# A nanobody against a DUF1878 domain-containing protein: questions at the interface

The target is a DUF1878 domain-containing protein from Bacillus, and the sequence shown may be one domain of it. The binder is a nanobody of 119 residues, numbered sequentially along the chain. Every structure and every verdict on binding here is computed; nothing has been measured at the bench.

Target sequence: MENMELEDRLALIEFRQQLLFENTEFSRFLFETKVTKEQLDRIFDLMDALSEEIREEKLITHSSYEQQIYEIVPAKRGNYHFAESISRILHEGRRWPEVFEHVYGSMEKFKSYLNKK

Starting nanobody: EVQLLESGGGLVQPGGSLRLSCAASGRTLSNVSVAWFRQAPGKERELVSEISHGGLLSYADSVKGRFTISRDNSKNTLYLQMNSLKPEDTAVYYCNAIIYDFITYTDYWGQGTLVTVSS

In the modelled complex, the third binding loop, CDR3, does much of the work. Its F102 rests on the target's F15, K37, L40 and F44, a mostly greasy patch between helices, while its backbone hydrogen-bonds to the target's R95. Next door, I103 lies against Q18, L19 and E22, and T104 hydrogen-bonds to E22. Y100 packs against R95, and its side chain hydrogen-bonds to the backbone of G93.

The target's R94 is a second centre. Binder E50 forms a salt bridge with it, N96 a hydrogen bond, and F37 and I98 pack on it. At the edge, CDR2 contributes S52 (touching P97 and E98), G54 (a backbone hydrogen bond to R55) and L56 (against I54, R55 and E98).

Each mutant below is compared with the parent sequence, the best design so far.

## 1. Y100E

Q: Y100 sits in CDR3. What happens when this aromatic residue becomes a negatively charged glutamate?

A: The mutant is much less likely to bind, by the model, so the parent sequence stays. Y100 packs on the target's R95 and its side chain hydrogen-bonds to the backbone of G93; E100 has no position the model trusts. A negative charge near arginines might sound attractive, but the likelier reading is that this spot misses its aromatic ring.

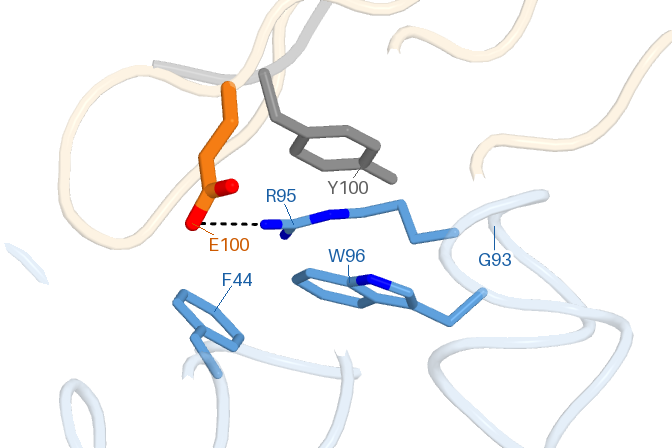
Close-up of Y100E, with the old side chain in gray, the new one in orange and the target's F44, G93, R95 and W96 in blue. Each close-up shows one of several predicted models, with close polar atoms joined by dashes; the text goes by what most predictions agree on, which may be fewer bonds.

## 2. H53Y + Y105H

Q: One edit is in CDR2, the other near the end of CDR3. What does the pair do?

A: Together they are predicted to be harmless, with no real change, and the parent sequence is kept. H53 only skims the target's D48 and W96, whereas Y53 packs on R95 and W96. Y105 had little contact to lose, and H105 has none that holds. Elsewhere, Y100 gains a hydrogen bond to the backbone of R94 as T104 loses its own to E22. These shifts may offset one another.

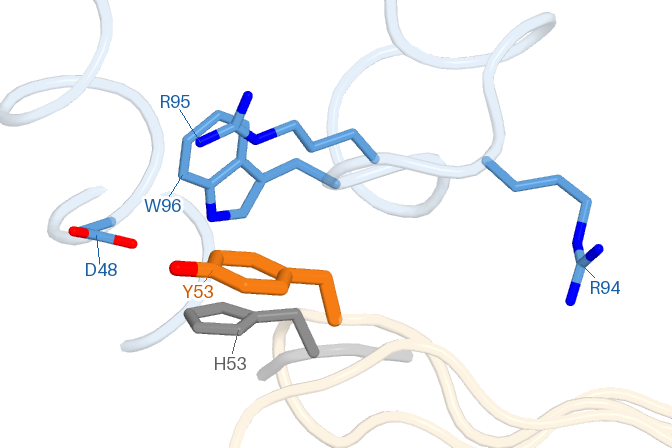
Close-up of H53Y, with the target's D48, R94, R95 and W96.

## 3. T104I

Q: T104 is a small polar residue late in CDR3. Can a purely greasy isoleucine replace it?

A: Predicted binding is weaker, and the edit is dropped. T104 both packs on the target's E22 and hydrogen-bonds to it; I104 keeps only the packing. Y100 picks up hydrogen bonds to the backbones of R94 and R95, yet the mutant still falls behind. Presumably a side chain that cannot hydrogen-bond is a poor partner for a charged glutamate.

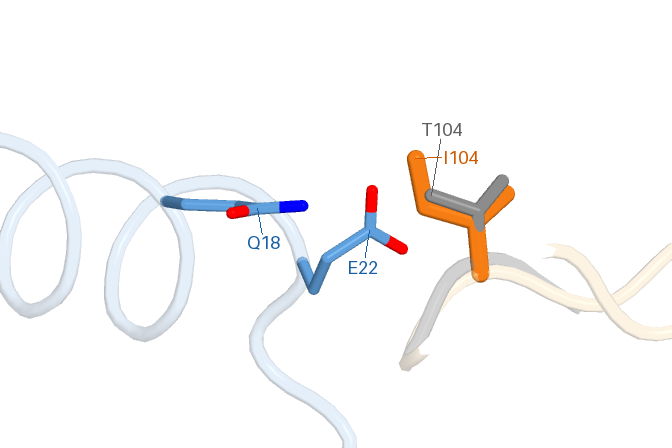
Close-up of T104I, with the target's Q18 and E22.

## 4. I103Q

Q: I103 is a greasy residue in CDR3. What if it becomes glutamine, which is polar?

A: This edit is predicted to be badly harmful, and the parent sequence stands. I103 packs against the target's Q18, L19 and E22, while Q103 cannot be placed with confidence. A plausible reason is polarity: an amide gains little from a site lined partly by greasy side chains.

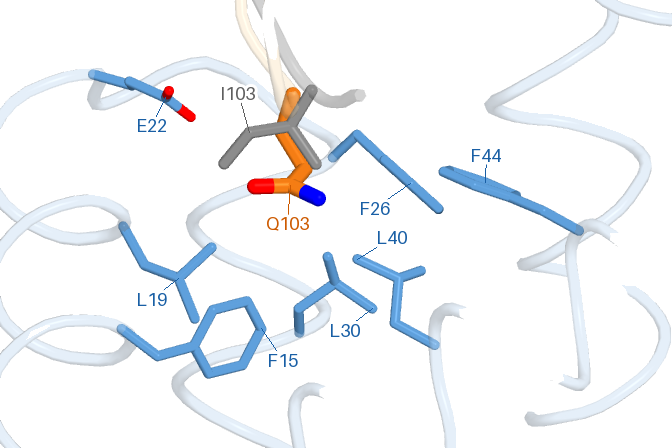
Close-up of I103Q, with the target's F15, L19, E22, F26, L30, L40 and F44.

## 5. I98Y

Q: I98 lies in the first half of CDR3. Does a larger, aromatic tyrosine do better?

A: No: the mutant is less likely to bind, by the model, and is set aside. Its local contacts look richer, since Y98 still packs on the target's R94 and adds a side-chain hydrogen bond to that residue's backbone. But S52, over in CDR2, loses its packing on P97. The bulkier side chain may disturb its surroundings, though the contacts alone don't settle it.

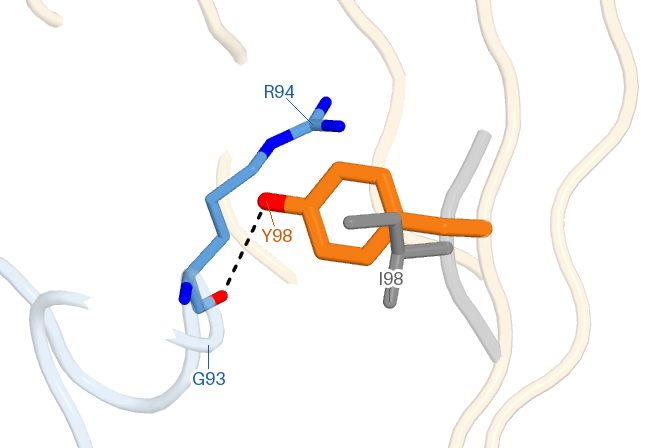
Close-up of I98Y, with the target's G93 and R94.

## 6. V34S

Q: V34 is in CDR1. Does trading its greasy side chain for a small polar one matter?

A: The edit is predicted to be harmless, leaving the design about level with the parent sequence, which is retained. V34 comes only marginally near the target's R94, and S34 does the same. With so little contact at stake, a flat result is unsurprising.

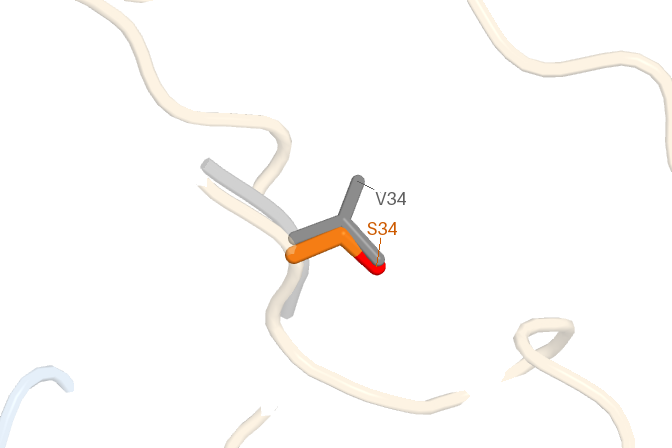
Close-up of V34S, where no target residue is close enough to be drawn.

## 7. S52T

Q: S52 belongs to CDR2. What does one extra methyl group do there?

A: Very little: predicted binding is about the same, and the parent sequence remains. S52 packs on the target's P97 and hydrogen-bonds to E98. T52 packs on both residues but no longer shows the hydrogen bond. The added packing may make up for the lost polar contact.

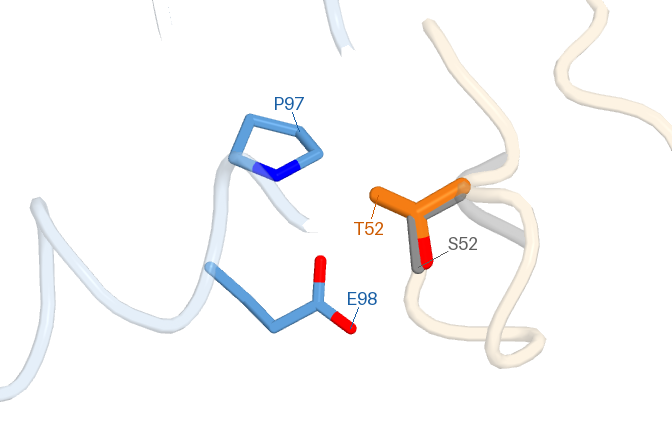
Close-up of S52T, with the target's P97 and E98.

## 8. V34I

Q: Back in CDR1, what if V34 grows slightly and stays greasy?

A: By the model, the mutant is neither more nor less likely to bind, so nothing is carried forward. Like V34, I34 has only a marginal contact with the target's R94. Alongside V34S, this suggests a position that tolerates changes in both polarity and size.

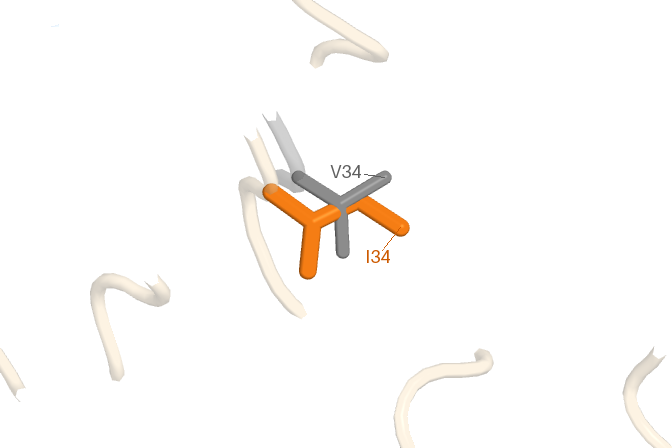
Close-up of V34I, where no target residue is close enough to be drawn.

## 9. S52G + I103M

Q: Here a CDR2 serine loses its side chain, and a CDR3 isoleucine becomes the longer, flexible methionine. How does the pair fare?

A: Predicted binding is far weaker, and the parent sequence is kept. S52 had touched the target's P97 and E98, and I103 had packed on Q18, L19 and E22; neither replacement has a reliable position. The blame can't be divided, as the edits came together. If M103 contributes, being greasy is not enough at 103, and shape matters too.

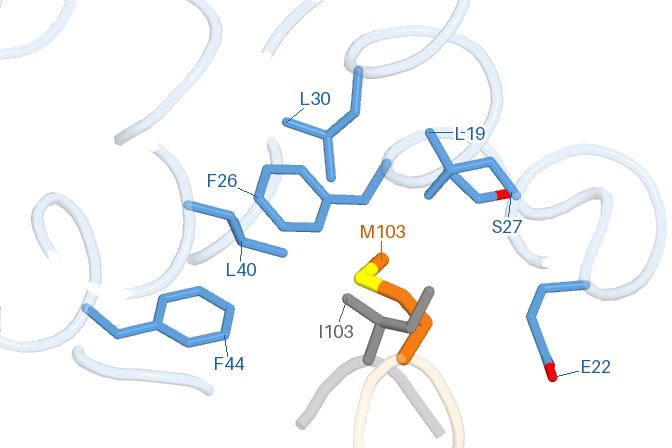
Close-up of I103M, with the target's L19, E22, F26, S27, L30, L40 and F44.

## 10. Y100F

Q: What if Y100 keeps its aromatic ring and loses only the hydroxyl?

A: The mutant is more likely to bind, by the model, and Y100F is carried into the parent sequence. F100 still packs on the target's R95, but the side-chain hydrogen bond to the backbone of G93 is gone. So that bond seems dispensable, while the ring, which Y100E removed, does not. Why losing the hydroxyl should actively help is not evident from the contacts.

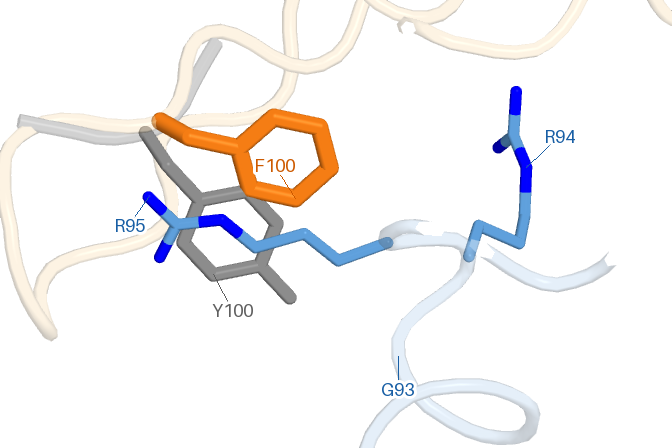
Close-up of Y100F, with the target's G93, R94 and R95.

## 11. S33W + S52N

Q: A small CDR1 serine becomes a large tryptophan, and S52 in CDR2 becomes asparagine. What follows?

A: The pair is predicted to be severely harmful, and the parent sequence, now with F100, stays. S33 had only a marginal contact with the target's R94; S52 packed on P97 and hydrogen-bonded to E98. Neither W33 nor N52 is placed with confidence. Tryptophan's bulk is a reasonable suspect, but no mutant separates the two edits.

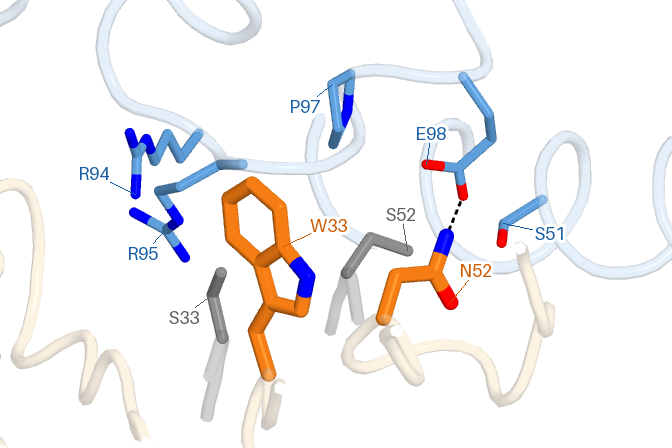
Close-up of S33W and S52N, with the target's S51, R94, R95, P97 and E98.

## 12. F102M

Q: F102 is the CDR3 phenylalanine facing the helices. Can methionine, greasy but not aromatic, stand in?

A: Predicted binding is weaker, so F102 remains. M102 keeps its packing on the target's K37 and its backbone hydrogen bond to R95, but loses F15, L40 and F44. The flexible chain probably fills this greasy patch less well than a flat ring.

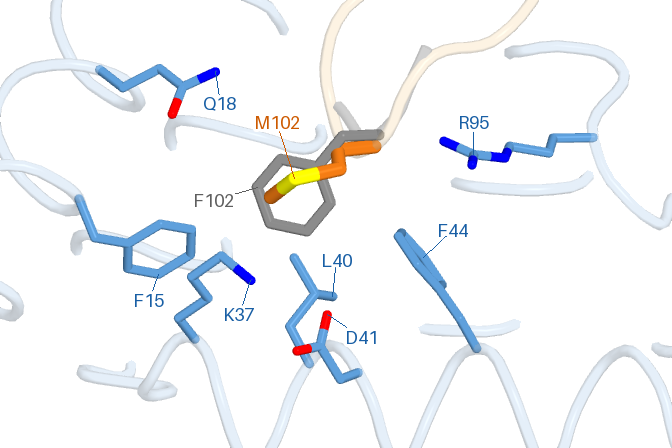
Close-up of F102M, with the target's F15, Q18, K37, L40, D41, F44 and R95.

## 13. T104S

Q: T104 can also shrink while keeping its hydroxyl. Does serine serve?

A: It is predicted to be helpful, and T104S joins Y100F in the parent sequence. S104 keeps the hydrogen bond to the target's E22 and gives up the packing against it. A small side chain that can still hydrogen-bond appears to suit this spot, though the contacts don't show why it should beat threonine.

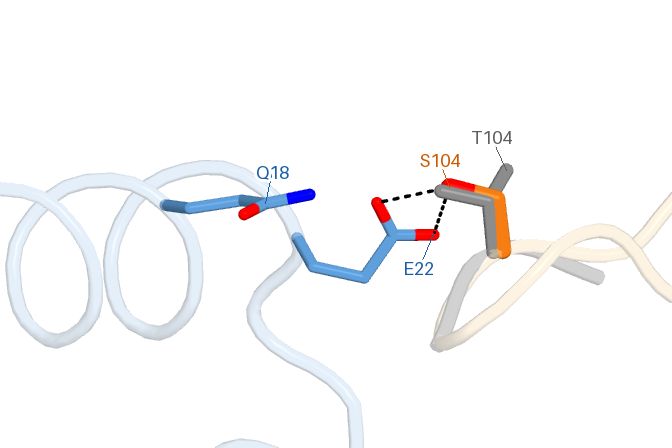
Close-up of T104S, with the target's Q18 and E22.

## 14. F102G

Q: What if position 102 has no side chain at all?

A: The mutant is much less likely to bind, by the model, and is rejected. In the current parent sequence F102 packs on the target's F15, Q18, K37, L40 and F44, and its backbone hydrogen-bonds to R95. G102 has no dependable position. Losing the whole greasy ring is the probable cause.

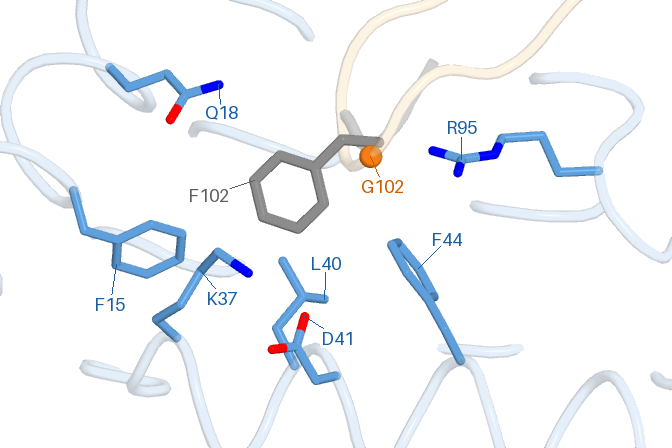
Close-up of F102G, with the target's F15, Q18, K37, L40, D41, F44 and R95.

## 15. L56G + S104Y

Q: One edit strips a greasy side chain from CDR2; the other puts a large aromatic one at 104. What is the net effect?

A: Predicted binding is weaker, and both edits are dropped. L56 packs on the target's I54, R55 and E98, whereas G56 only grazes E98. Y104 packs on E22 but lacks the hydrogen bond S104 makes. Either loss could matter, and the pair doesn't say which does.

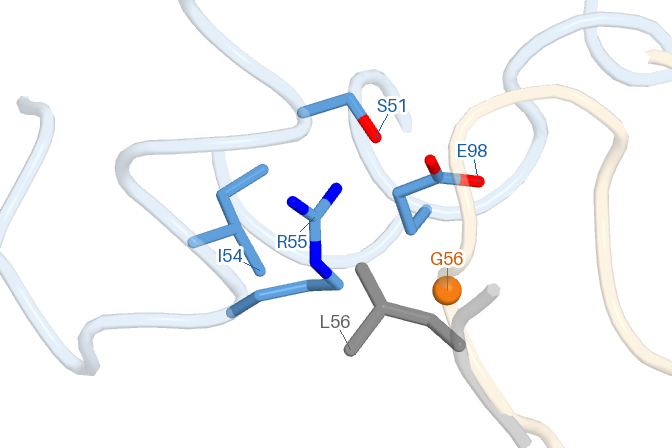
Close-up of L56G, with the target's S51, I54, R55 and E98.

## 16. G54V

Q: G54 is a CDR2 glycine. Does adding a greasy side chain change anything?

A: The edit is predicted to be harmless, with no clear gain, so G54 stays. The hydrogen bond to the target's R55 comes from the binder's backbone, and V54 keeps it. Around it, H53 gains packing on R95, while S52 loses its hydrogen bond to E98 and L56 its packing on I54 and R55. The contacts alone would not have predicted a level result.

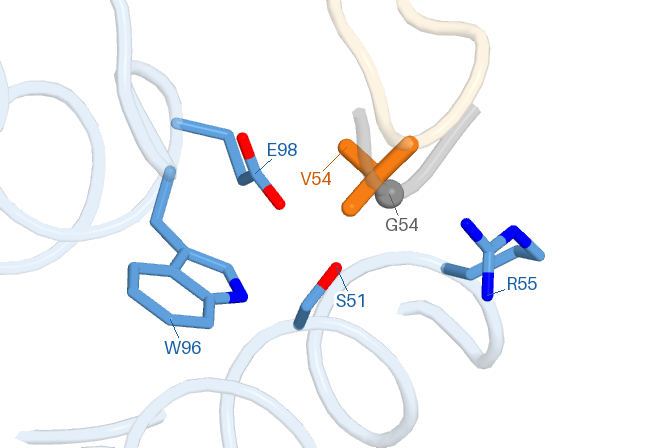
Close-up of G54V, with the target's S51, R55, W96 and E98.

## 17. S104N

Q: Asparagine is polar, like serine, but larger. Does it work at 104?

A: Not as well: the mutant is less likely to bind, by the model, and S104 is kept. N104 packs on the target's E22, but the hydrogen bond is absent. Polarity alone seems insufficient here; the extra size may be what spoils the fit.

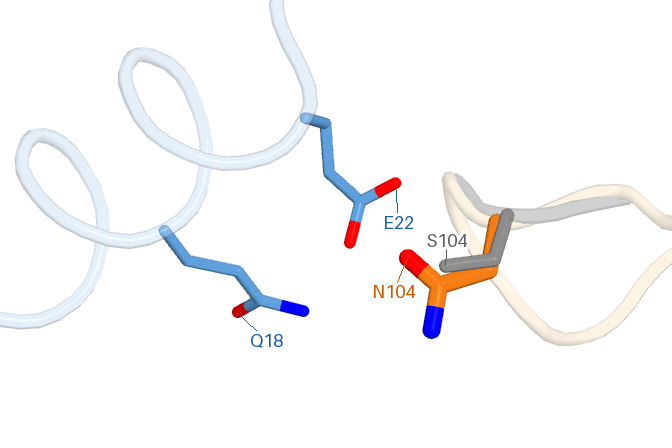
Close-up of S104N, with the target's Q18 and E22.

## 18. V34T + L56I

Q: V34 in CDR1 becomes threonine, and L56 in CDR2 becomes its isomer isoleucine. What do these mild edits do together?

A: Predicted binding is stronger, and both enter the parent sequence. Yet the contacts hardly move: T34 remains marginal to the target's R94, and I56 packs on I54, R55 and E98 just as L56 did. The gain is therefore unexplained, and it belongs to the pair, since neither edit is tested alone.

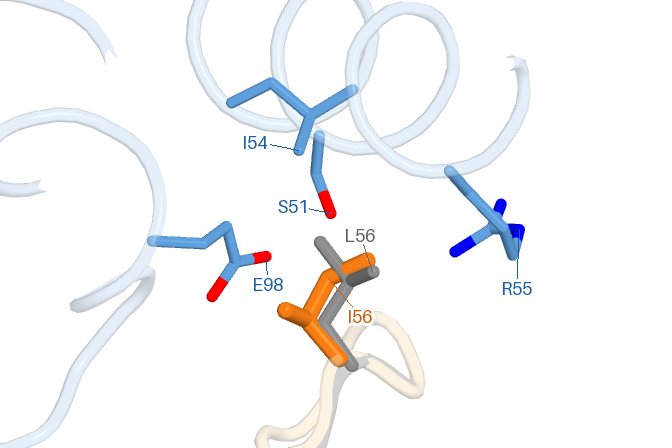
Close-up of L56I, with the target's S51, I54, R55 and E98.

## 19. F102G

Q: In this newer parent sequence, is F102 still needed?

A: It seems so: removing its side chain is again predicted to be very harmful, and F102 stays. This time G102 keeps the backbone hydrogen bond to the target's R95, and H53 gains one to W96. Neither makes up for the lost packing on F15, Q18, K37, L40 and F44, which points to the ring itself as the key.

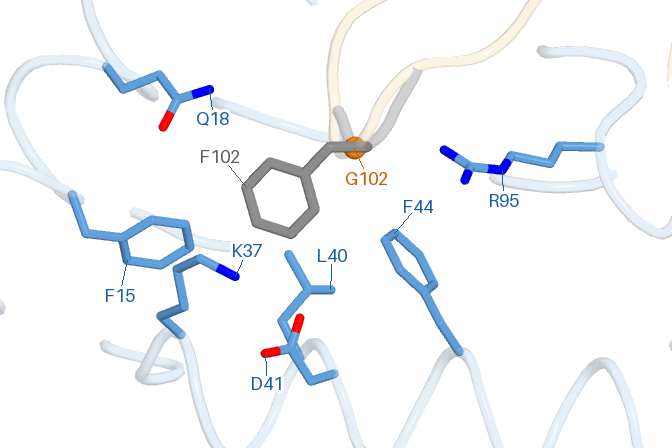
Close-up of F102G in the later parent sequence, with the target's F15, Q18, K37, L40, D41, F44 and R95.

## The final design

The best design is the parent sequence carrying V34T + L56I + Y100F + T104S. By the model it is far more likely to bind than the starting nanobody, and its interface is placed with confidence.

Final nanobody: EVQLLESGGGLVQPGGSLRLSCAASGRTLSNVSTAWFRQAPGKERELVSEISHGGILSYADSVKGRFTISRDNSKNTLYLQMNSLKPEDTAVYYCNAIIFDFISYTDYWGQGTLVTVSS

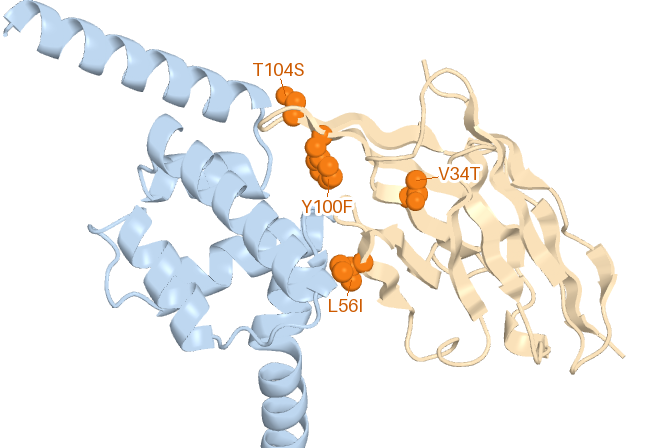
The whole final complex, with the target in pale blue, the binder in pale orange and the side chains that differ from the start as orange spheres.

## What this target wants from a binder

The predictions favor a greasy, well-shaped CDR3 tip set into the target's helices. Position 102 is the clearest case: it wants phenylalanine, because methionine weakens predicted binding and glycine ruins it, even when the backbone bond to R95 survives. Position 103 favors isoleucine. Polar glutamine is strongly disfavored, and methionine is doubtful, having been tried only alongside S52G.

At 100, keep an aromatic ring near R95, preferably phenylalanine, and avoid glutamate. At 104, facing E22, choose a small hydroxyl side chain: serine is favored over threonine, while isoleucine and asparagine do worse. Tyrosine also appeared in a losing pair.

Around R94, isoleucine at 98 is preferred to tyrosine. E50, N96 and F37 also meet this arginine in the model, with E50 offering the opposite charge, but none of them was varied, so their importance is only inferred.

In CDR2, position 52 accepts serine or threonine; glycine and asparagine appeared only in failing pairs. Position 54 tolerates valine. A branched greasy residue suits 56, where isoleucine arrived in a winning pair and glycine in a losing one. Position 34 is forgiving.

A broader lesson is that counting contacts can mislead. Y100F gives up a hydrogen bond and is still predicted to improve, while I98Y gains one and is predicted to suffer.